# Side-chain replacements at the interface between a helical minibinder and a DOMON domain-containing protein

The target is the DOMON domain-containing protein from Portibacter lacus, and the binder is a minibinder of 86 residues.

Target sequence: MTILNTGVSYNNIISKNGMTVEWIFLDEKNIKFKVTSPEKGWVAIGLNTENELVGSNLIMAAVSDKQNLISDRYIVDFGDHQSVVSLGAESQVELISAVEGKKGTVVEFILKTKTLDEYHFNIARKQKFYLVMAYSREDDFSHHSAMRTSVEIIF

Starting binder sequence: GLLEFLRFYAERGIKSKAEAAEFVQMIREFFREYFREFLRREARRAGRRRFSRAERREVERRARREFRRILEEELAGTGLLDLFEP

Structure prediction before any mutation:
């Protein structure tokens, strides 16, 4: 490491439609993500073991004029996602950094891989997931995406 | 029914936020009816009177996948599918 040991080297990457998602297991209980978008609105990833939006854990983040935002959410129905806190569970994400500029948005966060609630998936290495990748030009999480795609990944 | 509803909006489009909200709400209602019938059909096919909670969730997931294929077929190229997505 350099004398300024401030980061972790990501060892997994997927890029699609101008968006990039990188991740690394910090240990068996924590995954660090770096999400890069070409736009200034919110960024999001969705996680599910089935190729299905409803029932996905959806993590959304944005840089706003007041503070950086992150929301751990669950897609409950067509066009309806809610924070896991509003559903009676605890957020399992920790925002590490969020930067917005001319080139878009970069967000880093940690997600816990083991929970007992029904809104999160237990995640293990080598496990197949469907990853939703999305971003918007607006910071309001209720505003739908400007780009959304879904890809199969192996953790 | 569902197909006439989808084709009407596929041709016309959505003109306001209020109309978009109503459209999405109708889709949720259409899915509930679709799922109820899907579930009944699956129970008959399997010779079952009812499913456990876990089995019902699996049947619902399958029903939703099929219902989404219908939405994608009828709404392709319209931009209306974005209303159901983050």
């Amino acid at each position: 490491m350099t004398i300024l040991n401030t980061g972790v080297s990501y060892n997994n990457i997927i890029s699609k439609n101008g968006m990039t998602v990188e991740w690394i297991f910090l240990d068996e209980k924590n995954i660090k993500f770096k999400v890069t978008s070409p736009e200034k609105g919110w960024v999001a990833i969705g996680l599910n073991t089935e190729n299905e939006l409803v029932g996905s854990n959806l993590i959304m983040a944005a840089v706003s004029d007041k503070q950086n935002l992150i929301s751990d959410r669950y897609i409950v129905d067509f066009g309806d996602h809610q924070s896991v806190v509003s559903l009676g569970a605890e957020s399992q994400v920790e925002l590490i950094s969020a930067v917005e500029g001319k080139k878009g948005t970069v967000v880093e966060f940690i997600l816990k891989t083991k929970t007992l609630d029904e809104y999160h998936f237990n995640i293990a290495r080598k496990q197949k997931f469907y990853l939703v990748m999305a971003y918007s030009r607006e910071d309001d999480f209720s505003h739908h995406s400007a780009m959304r795609t879904s890809v199969e990944i192996i953790f | 029914g569902l197909l006439e509803f989808l084709r009407f909006y596929a041709e016309r489009g959505i003109k306001s936020k209020a109309e978009a909200a109503e459209f999405v709400q109708m889709i949720r209602e259409f899915f509930r009816e679709y799922f109820r019938e899907f579930l009944r059909r699956e129970a008959r096919r399997a010779g079952r009177r009812r499913f456990s909670r876990a089995e019902r969730r699996e049947v619902e997931r399958r029903a939703r996948r099929e219902f989404r294929r219908i939405l994608e077929e009828e709404l392709a190229g319209t931009g209306l599918l974005d209303l159901f997505e983050p």

Both the structures and the effects described here are computational predictions, judged at the modelled binding interface; none has been measured.

## Helices 2 and 3 around Phe78 and Asp77

The first mutant, p.Arg61Lys/p.Phe67Tyr, changes two residues of binder helix 3. In the parent sequence, Arg61 only grazes target Glu50 and Glu52, while Phe67 lies against target Phe78. The double mutant scores below the parent sequence, which is retained. Neither new side chain has a reliably modelled position, so the contacts cannot apportion the loss. One possible reason is that the tyrosine hydroxyl brings polarity to an apolar contact with Phe78.

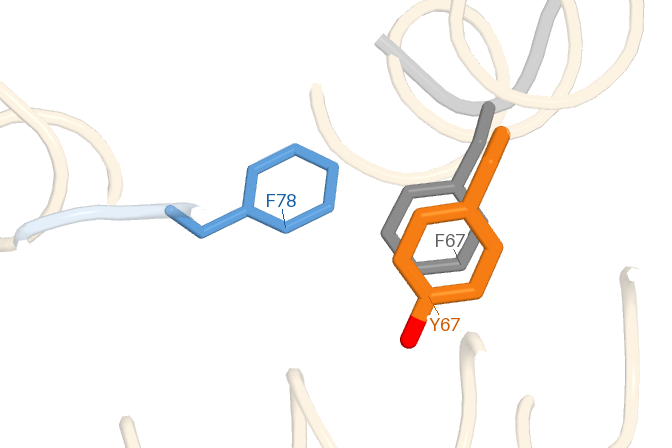
Close-up of p.Phe67Tyr beside target Phe78, with the old side chain in gray, the new one in orange and the target in blue. Here and below, any dashes link polar atoms that lie close in one sampled model; the text goes by what most predictions agree on, which may be fewer bonds.

The mutant p.Arg28Gln/p.Glu85Arg joins a replacement in helix 2 to one in the loop near the binder's C-terminus. Arg28 rests against target Asp77, and its side chain hydrogen-bonds to the backbone of Phe78. Glu85 touches target Leu53 and Arg148 and forms a salt bridge with Arg148. Predicted affinity falls, and neither replacement is kept. The model gives no dependable placement for Gln28 or Arg85. Charge offers a plausible reason: glutamine gives up the positive charge near Asp77, and Arg85 would set like charges together at Arg148. The two effects cannot be separated here.

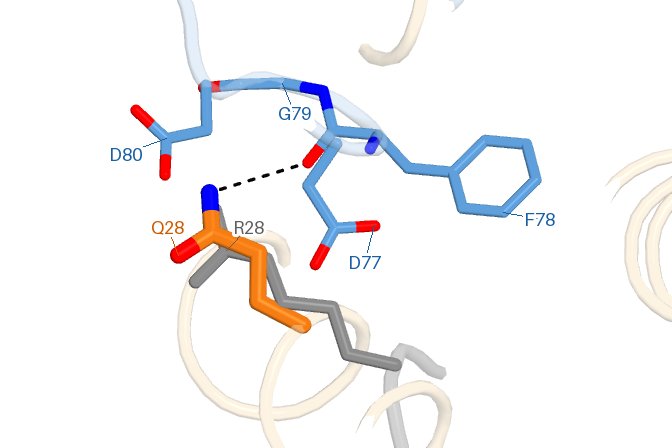
Close-up of p.Arg28Gln with target residues Asp77, Phe78, Gly79 and Asp80.

## The C-terminal residue and Arg28

The mutant p.Pro86Ser alters the last residue of the binder. Pro86 sits against target Leu58 and Arg148, and its backbone hydrogen-bonds to both the backbone and the side chain of target Ser145. The replacement is predicted to be harmful, so proline stays. The modelled position of Ser86 is too uncertain to read new contacts from. Serine is smaller and more polar than proline, and may therefore cover the apolar surface at Leu58 less well.

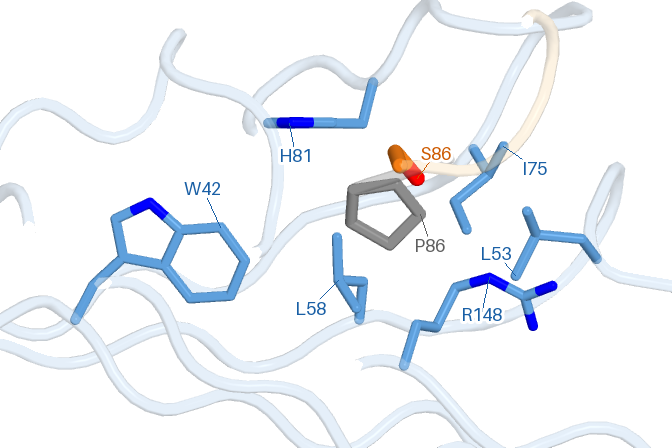
Close-up of p.Pro86Ser with target residues Trp42, Leu53, Leu58, Ile75, His81 and Arg148.

The mutant p.Arg28Thr returns to helix 2, this time as a single replacement. Arg28 still contacts Asp77 and hydrogen-bonds through its side chain to the backbone of Phe78. The mutant is predicted to bind more weakly than the parent sequence, which remains unchanged. Thr28 has no trustworthy modelled placement. The likely reason is that threonine is short and uncharged, and so cannot offer Asp77 the positive charge that arginine does.

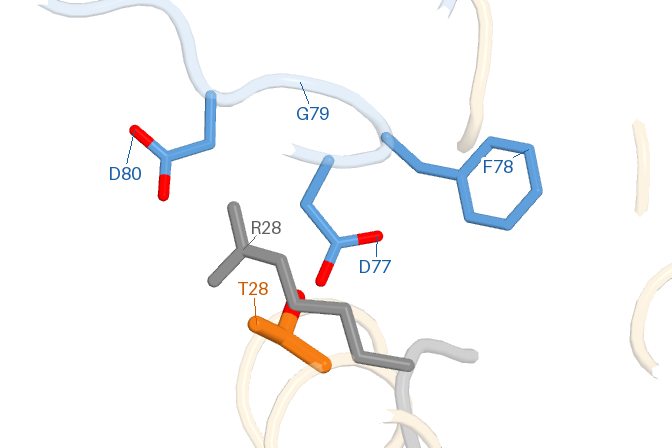
Close-up of p.Arg28Thr with target residues Asp77, Phe78, Gly79 and Asp80.

## Helices 4 and 2 against Phe78

The mutant p.Phe84Leu changes a residue of helix 4. Phe84 lies on target Phe78, and its backbone hydrogen-bonds to the backbone of target Gly79. Predicted affinity rises, and Leu84 is carried forward. Leucine keeps both interactions, although the backbone-to-backbone hydrogen bond between Pro86 and Ser145 disappears. The listed contacts therefore do not account for the gain; a smaller apolar side chain may simply fit better here.

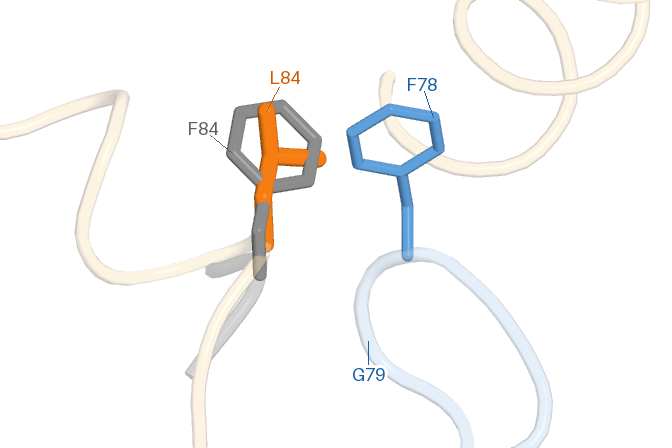
Close-up of p.Phe84Leu with target residues Phe78 and Gly79.

The mutant p.Phe31Met replaces an aromatic residue of helix 2 that also rests on target Phe78. It scores far below the parent sequence, and Phe31 is kept. The model no longer places residue 31 with confidence, so no new contact can be described. Methionine is apolar but not aromatic, which suggests that the ring of Phe31 matters beside the ring of Phe78.

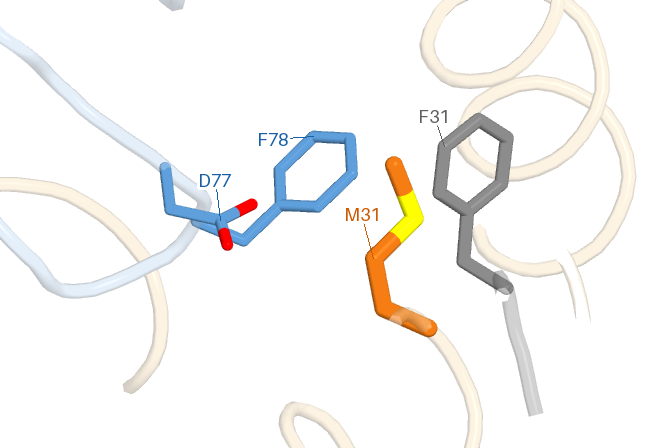
Close-up of p.Phe31Met with target residues Asp77 and Phe78.

## The C-terminal loop and its surroundings

The mutant p.Pro86Phe revisits the last residue. In the current parent sequence, Pro86 touches target Leu58, Ile75 and Arg148, and its backbone hydrogen-bonds to the side chains of Ser145 and Arg148. The replacement is expected to help, and Phe86 joins Leu84 in the parent sequence. It keeps these interactions and adds contacts with target Trp42, His81, Val132 and Ala134. The larger aromatic side chain probably covers more of this mostly apolar site.

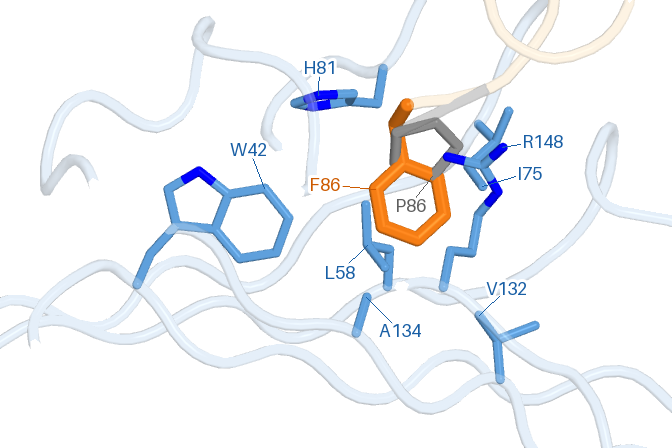
Close-up of p.Pro86Phe with target residues Trp42, Leu58, Ile75, His81, Val132, Ala134 and Arg148.

The mutant p.Ala18Arg lies in helix 2, where Ala18 makes no steady contact with the target. The replacement is predicted to be harmless, leaving affinity about level, and it is not adopted. Arg18 makes no steady contact either. A salt bridge between binder Arg61 and target Glu50 is lost elsewhere, with no clear effect on the result. A residue away from the interface would be expected to matter little.

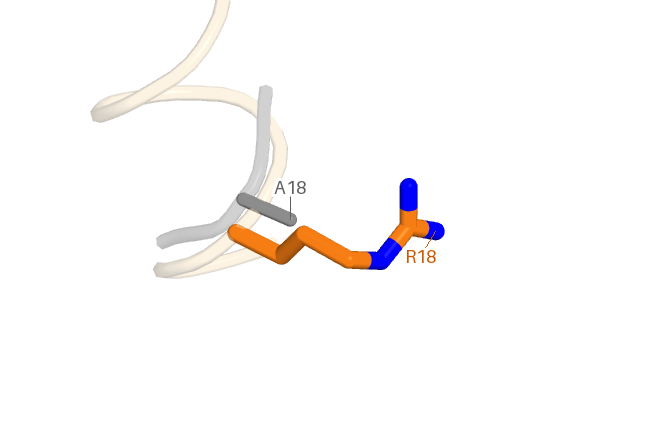
Close-up of p.Ala18Arg, with no target residue near enough to be drawn.

The mutant p.Leu84Ile/p.Glu85Asp alters two neighbours where helix 4 meets the loop. Leu84 covers Phe78 and shares a backbone-to-backbone hydrogen bond with Gly79; Glu85 touches Leu53 and Arg148 and forms a salt bridge with the latter. Predicted affinity is essentially unchanged, and the parent sequence stands. Ile84 and Asp85 reproduce all these interactions, while Phe86 gains contact with Leu53 and the Arg61–Glu50 salt bridge is lost. The match in character, apolar for apolar and acidic for acidic, may explain the small effect, though the pair was not separated.

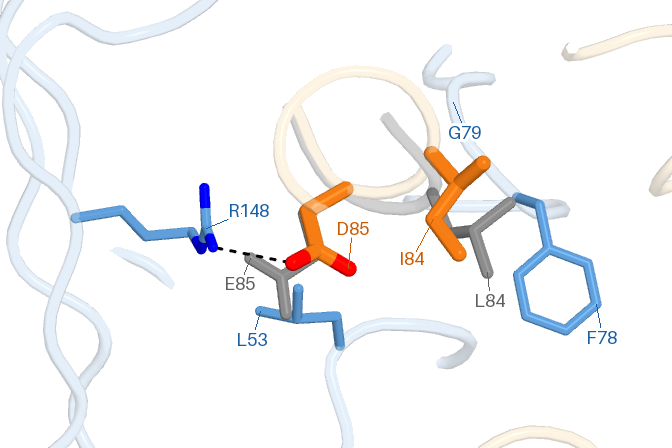
Close-up of p.Leu84Ile/p.Glu85Asp with target residues Leu53, Phe78, Gly79 and Arg148.

The mutant p.Glu85Gly removes the side chain that contacts Leu53 and forms the salt bridge with Arg148. It is predicted to bind much more tightly, and Gly85 enters the parent sequence. Glycine makes only slight contact with Leu53, Gly79, His144 and Arg148. Elsewhere, the side chain of Arg68 gains a hydrogen bond to the backbone of target Asn51, while Arg61 loses its contact and salt bridge with Glu50. This balance does not explain so large a gain. Perhaps a residue without a bulky side chain lets the chain end settle more easily.

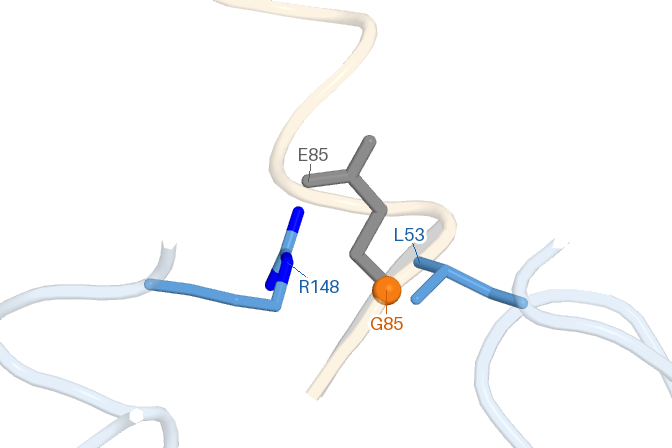
Close-up of p.Glu85Gly with target residues Leu53 and Arg148.

## Helix 3 and the aromatic chain end

The mutant p.Arg65His/p.Phe86Gln combines a helix 3 replacement with one at the chain end. Arg65 forms salt bridges with target Glu50 and Glu52. Phe86 fills the site formed by Trp42, Leu58, Ile75, His81, Val132, Ala134 and Arg148. Predicted affinity falls sharply, and both original residues stay. Neither new side chain is placed reliably. Polar glutamine seems poorly suited to the largely apolar site, but the share due to His65 is unknown.

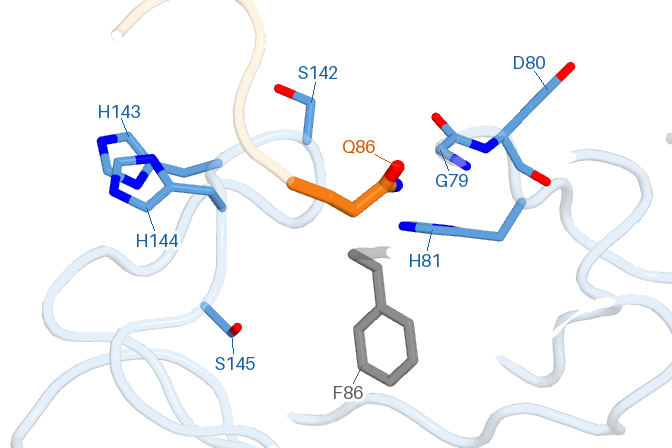
Close-up of p.Phe86Gln with target residues Gly79, Asp80, His81, Ser142, His143, His144 and Ser145.

The mutant p.Arg65Leu/p.Phe86Trp changes the same two positions, with the same salt bridges and aromatic contacts at stake. It scores far below the parent sequence and is set aside. Again, the model offers no secure position for either replacement. Leucine cannot pair with the two glutamates, which may contribute, but this mutant does not separate that loss from any effect of the larger tryptophan.

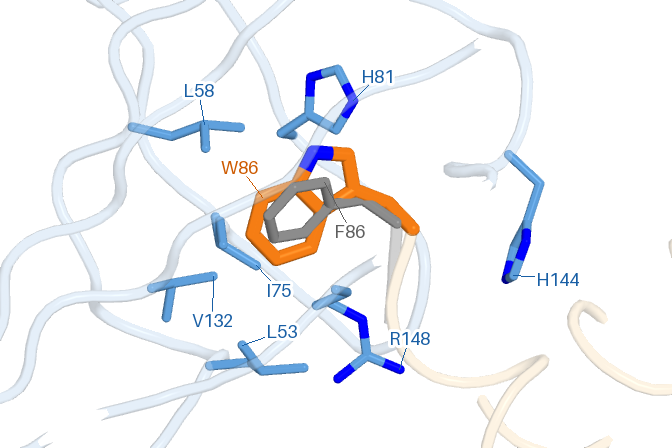
Close-up of p.Phe86Trp, from the mutant with p.Arg65Leu, showing target residues Leu53, Leu58, Ile75, His81, Val132, His144 and Arg148.

The mutant p.Glu37Pro/p.Arg68Leu pairs a helix 2 residue that has no steady target contact with helix 3 residue Arg68, whose side chain hydrogen-bonds to the backbone of Asn51. The combination is predicted to be helpful, and both replacements are carried forward. Pro37 still makes no steady contact, whereas Leu68 now rests on Phe78. Arg61 gains contacts with Glu50 and Glu52 and a salt bridge with Glu52, while Arg64 loses its own salt bridge with Glu52. An added apolar contact with Phe78 is a plausible reason, but the contribution of Pro37 remains unresolved.

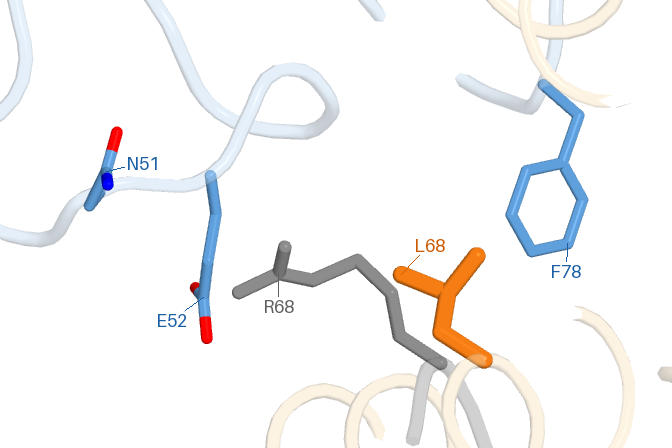
Close-up of p.Arg68Leu with target residues Asn51, Glu52 and Phe78.

The mutant p.Arg57Gln/p.Phe86Trp again joins helix 3 to the chain end. The side chain of Arg57 hydrogen-bonds to target Tyr74 and to the backbone of Glu118, and forms a salt bridge with Glu118; Phe86 occupies its aromatic site. Predicted affinity drops by a large margin, and the parent sequence is retained. Gln57 keeps only a faint contact with Glu118. Trp86 holds the site and adds Ala44, but its backbone no longer bonds to Arg148, and binder Asp82 loses its salt bridge with that residue. Loss of charge opposite Glu118 may contribute, although the pair leaves the shares open.

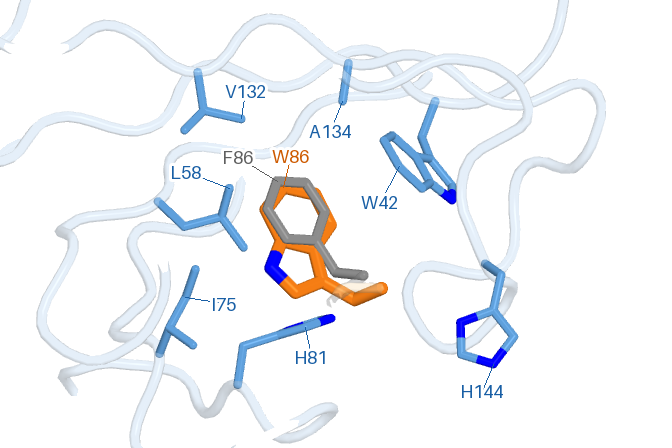
Close-up of p.Phe86Trp, from the mutant with p.Arg57Gln, showing target residues Trp42, Leu58, Ile75, His81, Val132, Ala134 and His144.

The mutant p.Phe86Trp tests the chain-end replacement alone, against the same contacts made by Phe86. It is expected to hurt binding badly, and phenylalanine stays. Trp86 still touches most of the site, gaining Leu53 and a backbone-to-backbone hydrogen bond with Ser145, but it loses contact with Ala134. The backbone of Asp82 also loses its hydrogen bond to His144. The greater bulk of tryptophan may suit the site less well, even though many contacts survive.

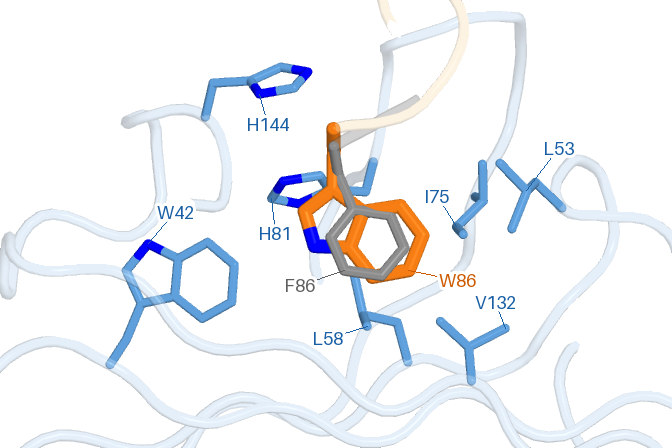
Close-up of p.Phe86Trp as a single replacement, with target residues Trp42, Leu53, Leu58, Ile75, His81, Val132 and His144.

## Helix 4 and the residue before the chain end

The mutant p.Leu84His replaces the leucine that covers Phe78 and shares a backbone-to-backbone hydrogen bond with Gly79. It is predicted to bind far more weakly, and Leu84 remains. His84 preserves both interactions, though the salt bridge between Arg61 and Glu52 is lost. The polarity of histidine may make it a poorer partner for the apolar surface of Phe78.

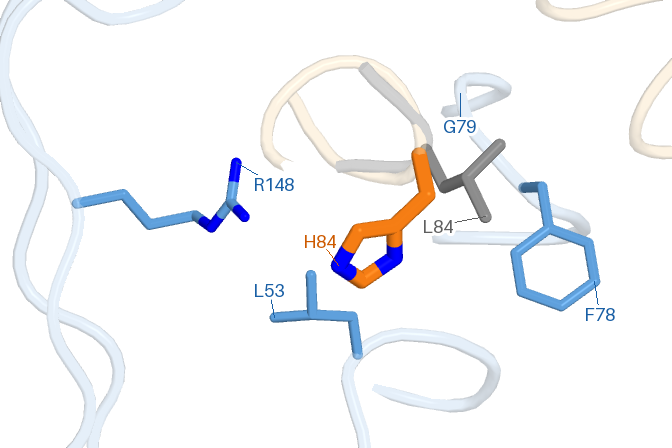
Close-up of p.Leu84His with target residues Leu53, Phe78, Gly79 and Arg148.

The mutant p.Gly85Gln restores a long side chain where Gly85 only lightly meets Leu53, Gly79, His144 and Arg148. Its score falls far below that of the parent sequence, and glycine is kept. Gln85 contacts Leu53 and Arg148 and hydrogen-bonds to Arg148, so the local contacts increase while the prediction worsens. The cause is not visible in them; the size of the side chain may be a burden at this position.

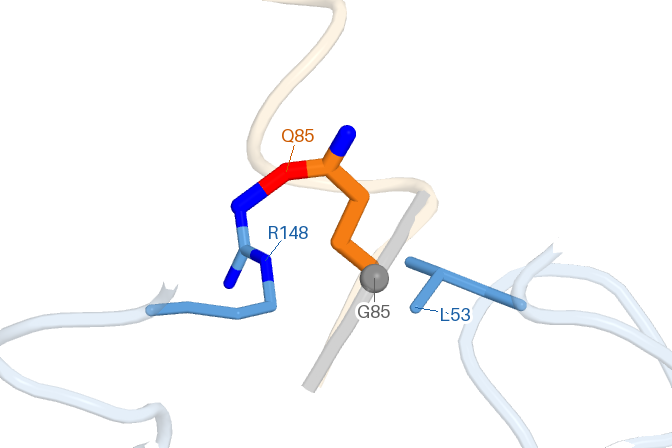
Close-up of p.Gly85Gln with target residues Leu53 and Arg148.

## The resulting complex

The best-scoring sequence carries p.Glu37Pro, p.Arg68Leu, p.Phe84Leu, p.Glu85Gly and p.Pro86Phe. Its predicted affinity is far above that of the starting sequence, and its interface is modelled with confidence.

Final binder sequence: GLLEFLRFYAERGIKSKAEAAEFVQMIREFFREYFRPFLRREARRAGRRRFSRAERREVERRARREFLRILEEELAGTGLLDLLGF

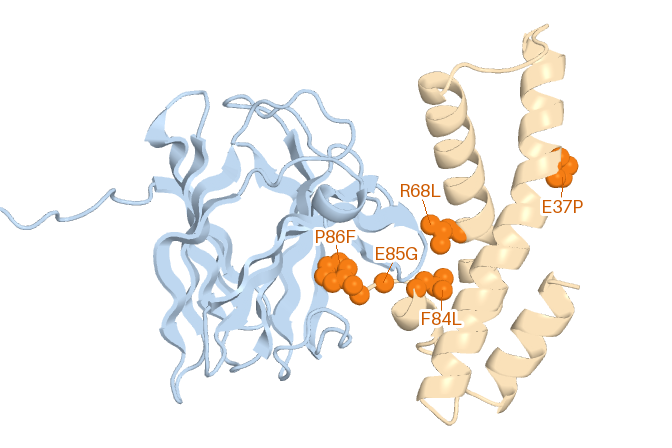
The whole final complex, with the target in pale blue, the binder in pale orange and the side chains that differ from the start as orange spheres.

## What this target wants from a binder

The predictions favor an apolar cluster around target Phe78. Binder Phe31 appears important, since methionine costs much there; Phe67 also belongs to the cluster, though its tyrosine variant was tried only alongside another change. Position 84 favors leucine over phenylalanine and strongly over histidine, while isoleucine looks tolerable in combination with Asp85. Leu68 fits the same pattern, but its benefit was seen only together with Pro37.

Around this cluster, the predictions favor positive side chains facing target acids. Arg28 near Asp77 has the clearest support, because threonine alone weakens the prediction. Arg57 opposite Glu118 and Arg65 opposite Glu50 and Glu52 make suitable charge pairs, but their replacements were always tested together with changes at Phe86.

At the chain end, phenylalanine is the favored residue for the site lined by Trp42, Leu58, Ile75, His81, Val132, Ala134 and Arg148. Serine scored below the original proline, and tryptophan far below phenylalanine; glutamine also did badly, though only in a pair. Just before it, position 85 favors glycine, even over side chains that bond to Arg148. More contacts do not always mean a better prediction. What the predictions advise against is polarity facing Phe78, loss of the positive charge near Asp77, bulk at position 85, and a chain-end side chain that is either small and polar or as large as tryptophan.